The binder covered a patch of the acyl dehydratase from Bradyrhizobium yuanmingense where helices and loops presented aromatic and proline rings among charged side chains. It was an 84-residue minibinder that met this surface mainly with four β-strands. All structures and binding effects described here were computed, and none was measured.

Target sequence: MAGYIDLKDYAARKGQAVGTSRWFEIDQKRINEFAEVTEDRQFIHVDPEEAAKTPFRGTIAHGFLTLSMLLPMAVDALPGINGRIMSVNYGFDKIRFVTPVPSGSKIRAHFKLVDVTPRSPMEFLTRSEVSVEIQGIEKPALIAEWLGIAHFAEPMEI

Starting binder: GKNYLIVTVDIDSDLDARQAEVKAAMRDALREARRQGKKFAYLFALFDDDDELELEPDSSLLFAQNSPDPDGRQLFMAQMPVAR

The predicted pose of the binder on its target:
Amino acid sequence: MAGYIDLKDYAARKGQAVGTSRWFEIDQKRINEFAEVTEDRQFIHVDPEEAAKTPFRGTIAHGFLTLSMLLPMAVDALPGINGRIMSVNYGFDKIRFVTPVPSGSKIRAHFKLVDVTPRSPMEFLTRSEVSVEIQGIEKPALIAEWLGIAHFAEPMEI
Amino acid sequence: GKNYLIVTVDIDSDLDARQAEVKAAMRDALREARRQGKKFAYLFALFDDDDELELEPDSSLLFAQNSPDPDGRQLFMAQMPVAR
């Protein structure tokens, strides 16, 4: 965890990089478990022998698996916000899946704060640019604009 | 067995001819998948440049994706159900 910051000080980082997560391994076991939970058992994800016959040369993670890792990567990469009582995963303005993540790869997320805007005196919309890096591969696994709502127990200033 | 056919093709044409070649490869893959009694065909088309393929909507196309392959070539993948 990168420590705690007041909301006003976090909002002041508009346009700046605000964190990079540690590396997370996307191994075949994780991919297989995601395939079962989502019922997406396509051979390109779960059959190493058949996937080796494709241009991928092996199994790849589901794009949605990589996307689902954003929360643990954000928890690792971003500071806590003093006084925040709840965060809502509100949605995305953009998601682009760019590069397949080969089984066994390590990924990490880079976060840039676009802005923090009030929705009410105790609710603030956070907008972040996210880029998920694959270790050893120049192009990202995905890019996104991620929206969160931070809730506070008292009115806040930014 | 497997209920799908995998087809990989190298496409060396320019952008104007590329869509037609990919569509022809899709038709050929579906024809072969039907001949073999498969339910799906997967086409992997590899290009020598970094231009993505923009394919018009096609009722035979269940899913499509542009991406680099492991060697950095531009790849177009199509998953296509075989019509009954």

The patch included helical Phe43 and Glu50, a loop running from Thr54 through Pro55 and Phe56 to Arg57, and another from Val98 to Pro100. Each design was built on, and compared with, the best design so far, initially the starting binder. All swaps were in the binder.

## Design 1: Y4N+P70Y

Tyr4, on the first strand, lay against target Phe43, and the loop residue Pro70 against target Phe56 and Arg57. For the Y4N+P70Y variant, predicted binding was about the same, and the swaps were not kept. Asn4 still met Phe43. Tyr70 left Arg57, reached target Pro102 and Ile137, and hydrogen-bonded to the Pro100 backbone, so gains and losses may have cancelled.

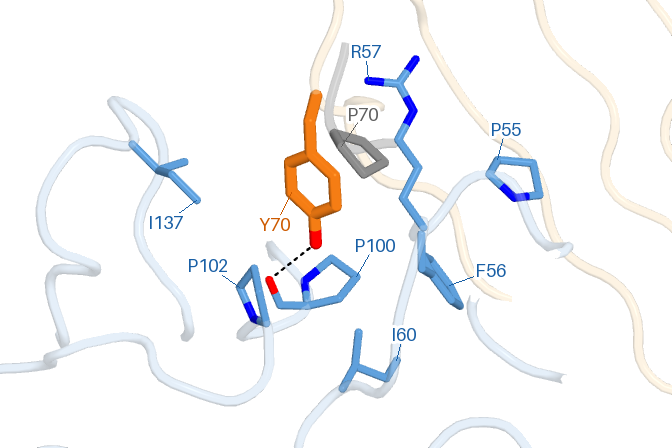
P70Y near target Phe56, Arg57 and Pro100, with the old side chain gray, the new one orange and target residues blue. Only one of the repeated predictions is pictured each time, with dashes for its possible hydrogen bonds; the text goes by what most predictions agree on, which may be fewer bonds.

## Design 2: Y4F+I6V

These first-strand swaps trimmed Tyr4 and Ile6, which both touched target Phe43, with Ile6 also meeting Thr54. The model indicated essentially unaltered binding, and neither was retained. Phe4 contacted Phe43 and Glu50, while the shorter Val6 reached only Phe43. Preserving nonpolar cover over that ring was apparently enough.

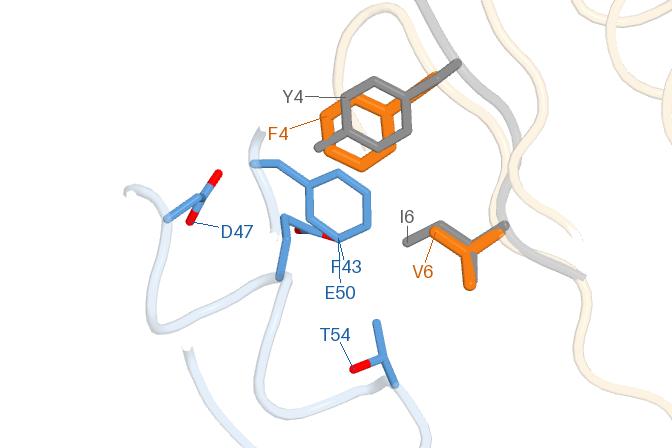
Y4F+I6V beside target Phe43, Glu50 and Thr54.

## Design 3: L46D

Leu46, on the second strand, rested on target Pro55. With L46D included, the binder was expected to underperform the starting design, and the swap was dropped. No reliable pose emerged, so new contacts could not be assigned. A carboxylate would plausibly pay to shed water beside a proline ring that offers no compensating partner.

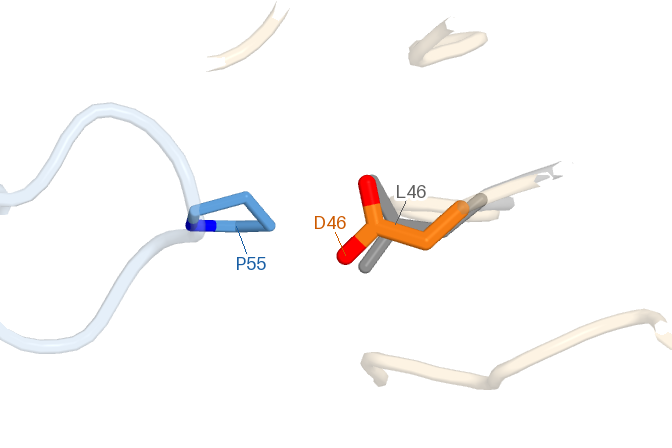
L46D beside target Pro55.

## Design 4: F44D+S67A

Phe44, on the second strand, spanned target Thr54, Pro55 and Phe56, while Ser67, on the third, touched Pro100. When F44D+S67A was introduced, the modelled complex was weaker, and the pair was discarded. The binder could not be placed with confidence. Exchanging an aromatic ring for a charge seemed the likelier cause, although the swaps were not separated.

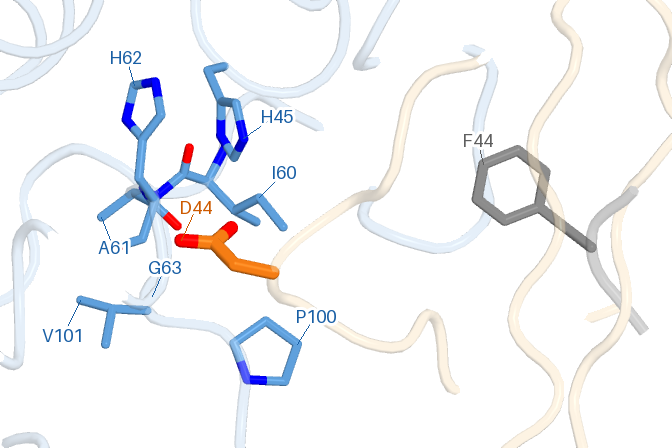
F44D, with the variant laid onto the earlier design's pose, near target His45, Ile60 and His62.

## Design 5: L46Y+P70N

Leu46 contacted target Pro55, and Pro70 contacted Phe56 and Arg57. For this variant, computed binding was little different, and the starting binder stayed in place. Tyr46 still covered Pro55, suggesting that a ring could substitute for leucine. Asn70 found no stable partner and binder Asp71 lost its salt bridge to Arg57, perhaps offset by a new hydrogen bond from Tyr4 to target Glu50.

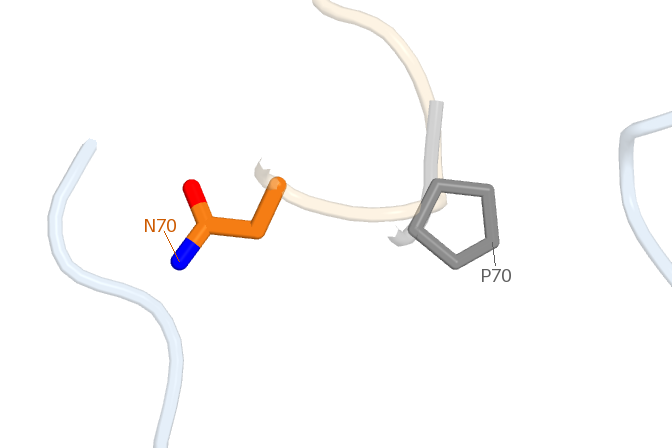
P70N, with the old binder laid onto the new pose and no target residue close enough to draw.

## Design 6: P70A

Pro70, lying against target Phe56 and Arg57, was here replaced alone. The model predicted greatly improved binding, and P70A became the best design so far. Ala70 preserved those contacts and added a backbone-to-backbone hydrogen bond with target Pro55. Proline has no amide hydrogen to donate, and alanine probably supplied one while remaining small enough for a close approach. Neither tyrosine nor asparagine had formed this bond.

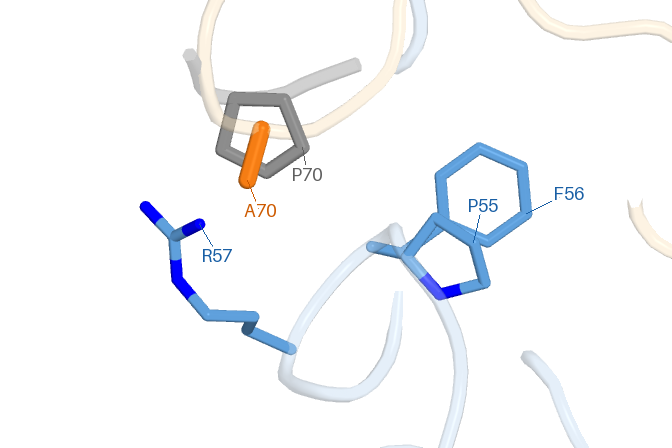
P70A beside target Pro55, Phe56 and Arg57.

## Design 7: D69M

Asp69, on the third strand, touched target Pro55. With D69M present, the binder was predicted to fall behind the best design so far, and the swap was set aside. Met69 still met Pro55, but neighbouring Ala70 lost its backbone hydrogen bond and its contact with Phe56. Aspartate may have helped shape the adjoining loop.

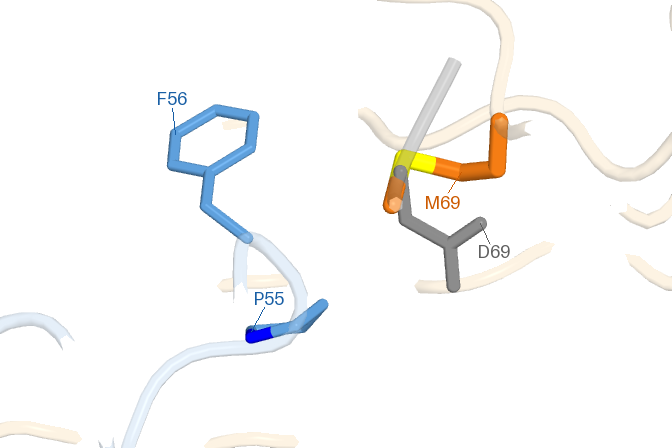
D69M beside target Pro55 and Phe56.

## Design 8: Y4W+L75H

Tyr4 contacted target Phe43, and Leu75, on the fourth strand, lay across Pro55 and Phe56. When both were swapped, the computed complex was far weaker, and neither change was kept. Trp4 retained Phe43 and hydrogen-bonded to Glu50, whereas His75 touched only Phe56. Polar histidine may have suited this nonpolar spot poorly, but tryptophan's bulk could also have contributed.

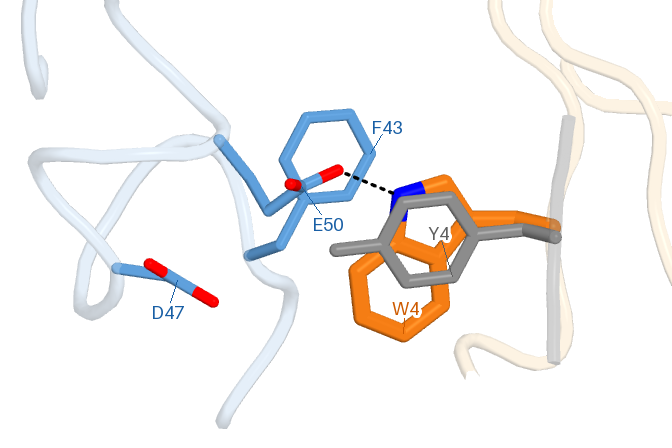
Y4W beside target Phe43, Asp47 and Glu50.

## Design 9: F63H

Phe63, on the third strand, had no persistent contact with the target. For the F63H variant, predicted binding was about the same, and the swap was not adopted. His63 likewise made no lasting contact, consistent with a position outside the interface.

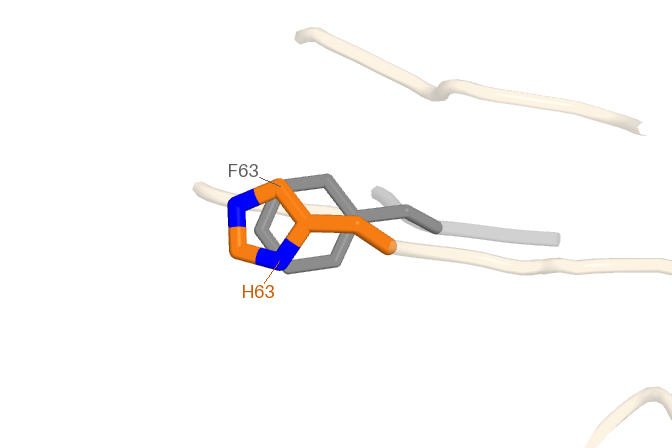
F63H, with no target residue close enough to draw.

## Design 10: P68Y+Q79E

Pro68, on the third strand, touched target Thr99 and Pro100, while Gln79, on the fourth, only grazed Gln42. The model indicated improved binding, and both swaps were carried forward alongside P70A. Tyr68 extended to target Val98 and Lys139, Glu79 hydrogen-bonded to Gln42, and binder Met77 gained contact with Phe56. A ring can lie along valine and the hydrocarbon stem of lysine, and a carboxylate readily accepts an amide's hydrogen bond, so either swap could have helped.

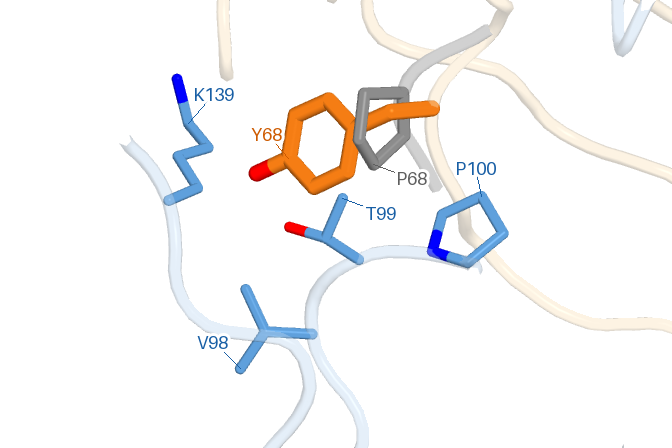
P68Y beside target Val98, Thr99, Pro100 and Lys139.

## Design 11: Y68T+A70P

Tyr68 contacted target Val98 and Lys139, while Ala70 touched Phe56 and Arg57 and bonded to the Pro55 backbone. Carrying Y68T+A70P, the binder was expected to trail the best design so far, and the pair was dropped. Thr68 only brushed the target, and Pro70 lacked the backbone bond. This agreed with the proposed role of alanine, though the lost ring may also have mattered.

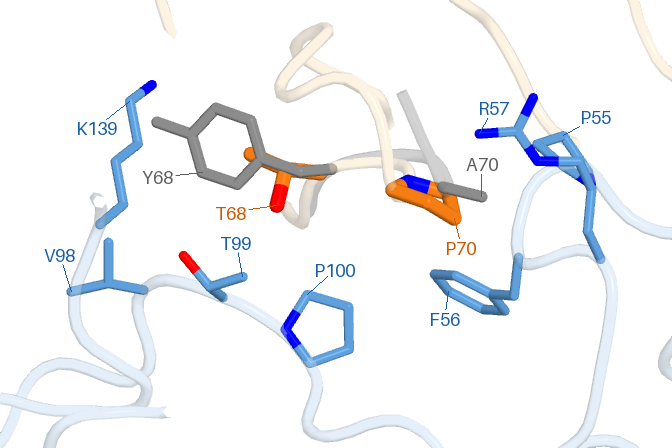
Y68T+A70P beside target Pro55, Phe56, Arg57, Val98 and Lys139.

## Design 12: A70F

Ala70 sat against target Phe56 and Arg57, hydrogen-bonded to Pro55. When A70F was introduced, the modelled complex was much weaker, so alanine stayed. Phe70 touched Pro55, Phe56 and Pro100, but the backbone bond vanished and binder Tyr68 left Val98 and Lys139. The ring probably forced a different seating, which a new salt bridge from binder Asp50 to Lys139 did not make up for.

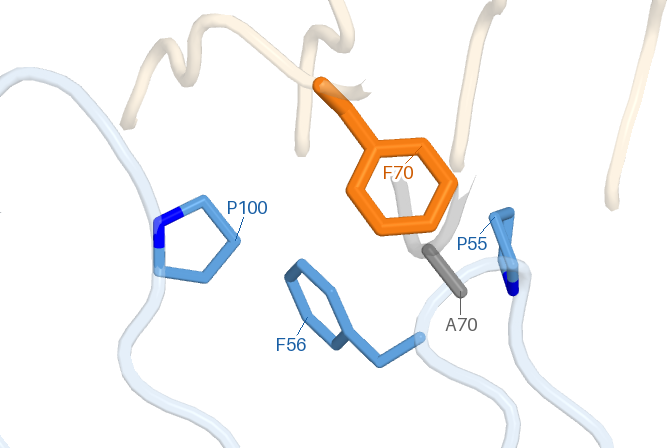
A70F, with the old binder laid onto the new pose, near target Pro55, Phe56 and Pro100.

## Design 13: F44Q

Phe44 covered target Thr54, Pro55 and Phe56. For the F44Q variant, predicted binding was far worse, and the swap was discarded. Gln44 reached only Thr54, and binder Glu52 lost a salt bridge to target Arg96. This single swap suggested that a flexible polar side chain could not replace a broad nonpolar face against Pro55 and Phe56.

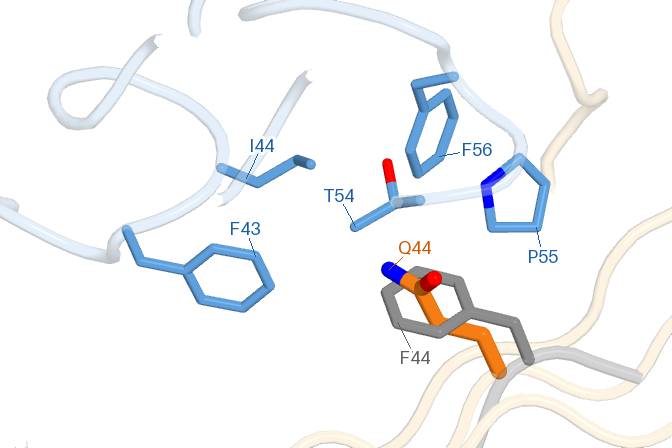
F44Q beside target Thr54, Pro55 and Phe56.

## Design 14: D71W+E79Y

The loop residue Asp71 formed a salt bridge with target Arg57, and Glu79 hydrogen-bonded to Gln42. The model pointed to impaired binding, and neither swap was retained. Trp71 lay against Arg57 without the charge pairing, and Tyr79 scarcely reached Gln42. Both rings had displaced polar interactions, and either loss could have been responsible.

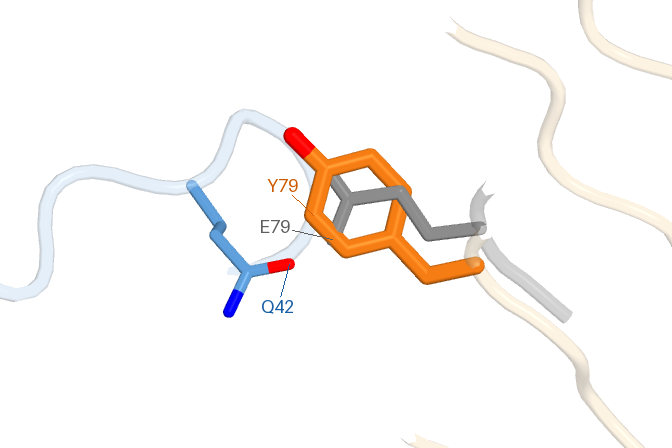
E79Y beside target Gln42.

## Design 15: Y4R+D69P

Tyr4 touched target Phe43 and Glu50, and Asp69 touched Pro55. With Y4R+D69P included, the binder was predicted to fall far below the best design so far, and the pair was set aside. Arg4 formed salt bridges with target Asp47 and Glu50, but Pro69 left Pro55 and Ala70 lost its backbone bond. Proline may have distorted the loop, outweighing any benefit from the exposed charge pairs.

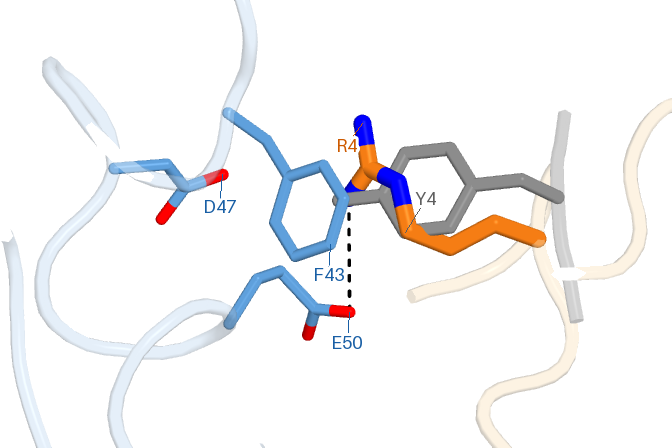
Y4R beside target Phe43, Asp47 and Glu50.

## Design 16: F44Y+D69N

Phe44 spanned target Thr54 through Phe56, and Asp69 met Pro55. When these conservative swaps were introduced, the computed complex was weaker, and they were not kept. Asn69 still touched Pro55, but Tyr44 no longer reached Phe56. The added hydroxyl may have shifted the ring, or the loop may have depended on aspartate's charge.

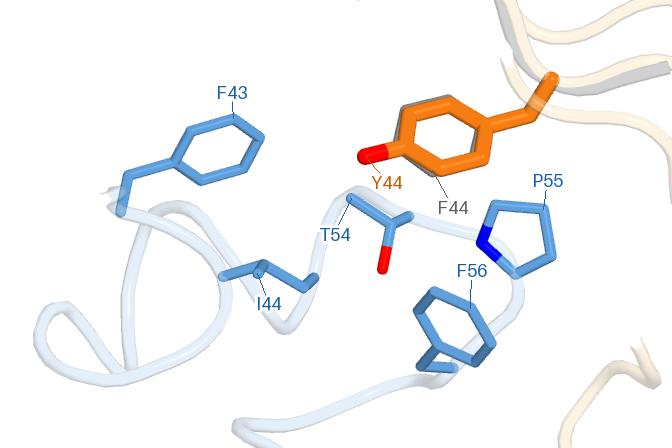
F44Y beside target Thr54, Pro55 and Phe56.

## Design 17: Y42I+D71W

Binder Tyr42, on the second strand, lay against target Phe43, and Asp71 paired with Arg57. For this variant, predicted binding was worse, and both swaps were dropped. Ile42 made only glancing contact with Phe43, Trp71 again gave up the salt bridge, and binder Leu75 lost Phe56. Both designs containing D71W thus fared worse, which cast suspicion on it without isolating it.

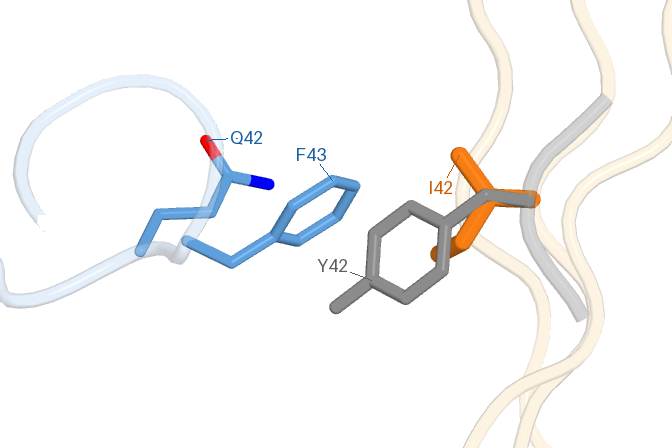
Y42I beside target Gln42 and Phe43.

## Design 18: S67T+P81R

Ser67 lightly brushed target Phe56 and Pro100, while Pro81, on the fourth strand, had no lasting target contact. The model predicted improved binding, and both swaps were kept. Thr67 settled against Phe56, plausibly through its added methyl group. Arg81 found no stable partner, so the contacts did not explain any share it had in the gain.

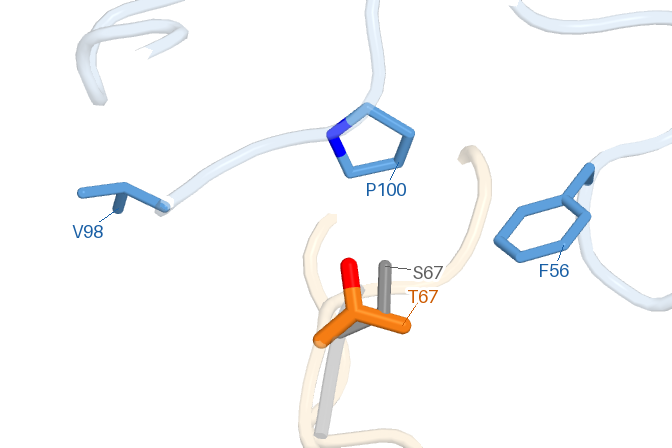
S67T beside target Phe56, Val98 and Pro100.

## The resulting binder and its target

The best design overall carried S67T+P68Y+P70A+Q79E+P81R. It was predicted to bind far better than the starting binder, with a confidently modelled interface.

Final binder: GKNYLIVTVDIDSDLDARQAEVKAAMRDALREARRQGKKFAYLFALFDDDDELELEPDSSLLFAQNTYDADGRQLFMAEMRVAR

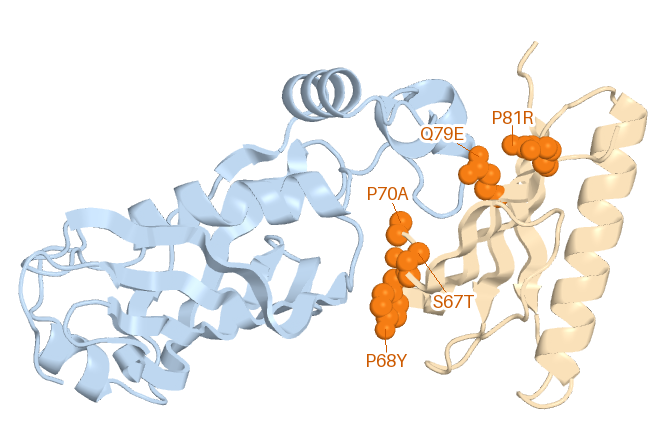
The final complex, with the target pale blue, the binder pale orange and side chains that differ from the start as orange spheres.

The predictions favored close nonpolar cover of target Pro55 and Phe56, provided by binder Phe44, Leu46, Leu75 and Met77, with Thr67 alongside. Position 44 did best as phenylalanine, while position 46 appeared to accept leucine or tyrosine. The clearest gain came from alanine at position 70, small and able to hydrogen-bond to the Pro55 backbone, with the best designs keeping aspartate on either side, at position 69 and, facing Arg57, at position 71.

Around this centre, the predictions favored binder Tyr42 and Ile6 against target Phe43, with some latitude at positions 4 and 6. Tyr68 against target Val98 and Lys139 was favored together with Glu79, although the latter's bond to Gln42 was not evident in the final model. They disfavored polar replacements for the nonpolar residues covering Pro55 and Phe56, proline or a bulky ring in place of Ala70, and changes to Asp69. New salt bridges elsewhere did not rescue designs that had lost the close fit to the target's Pro55 loop.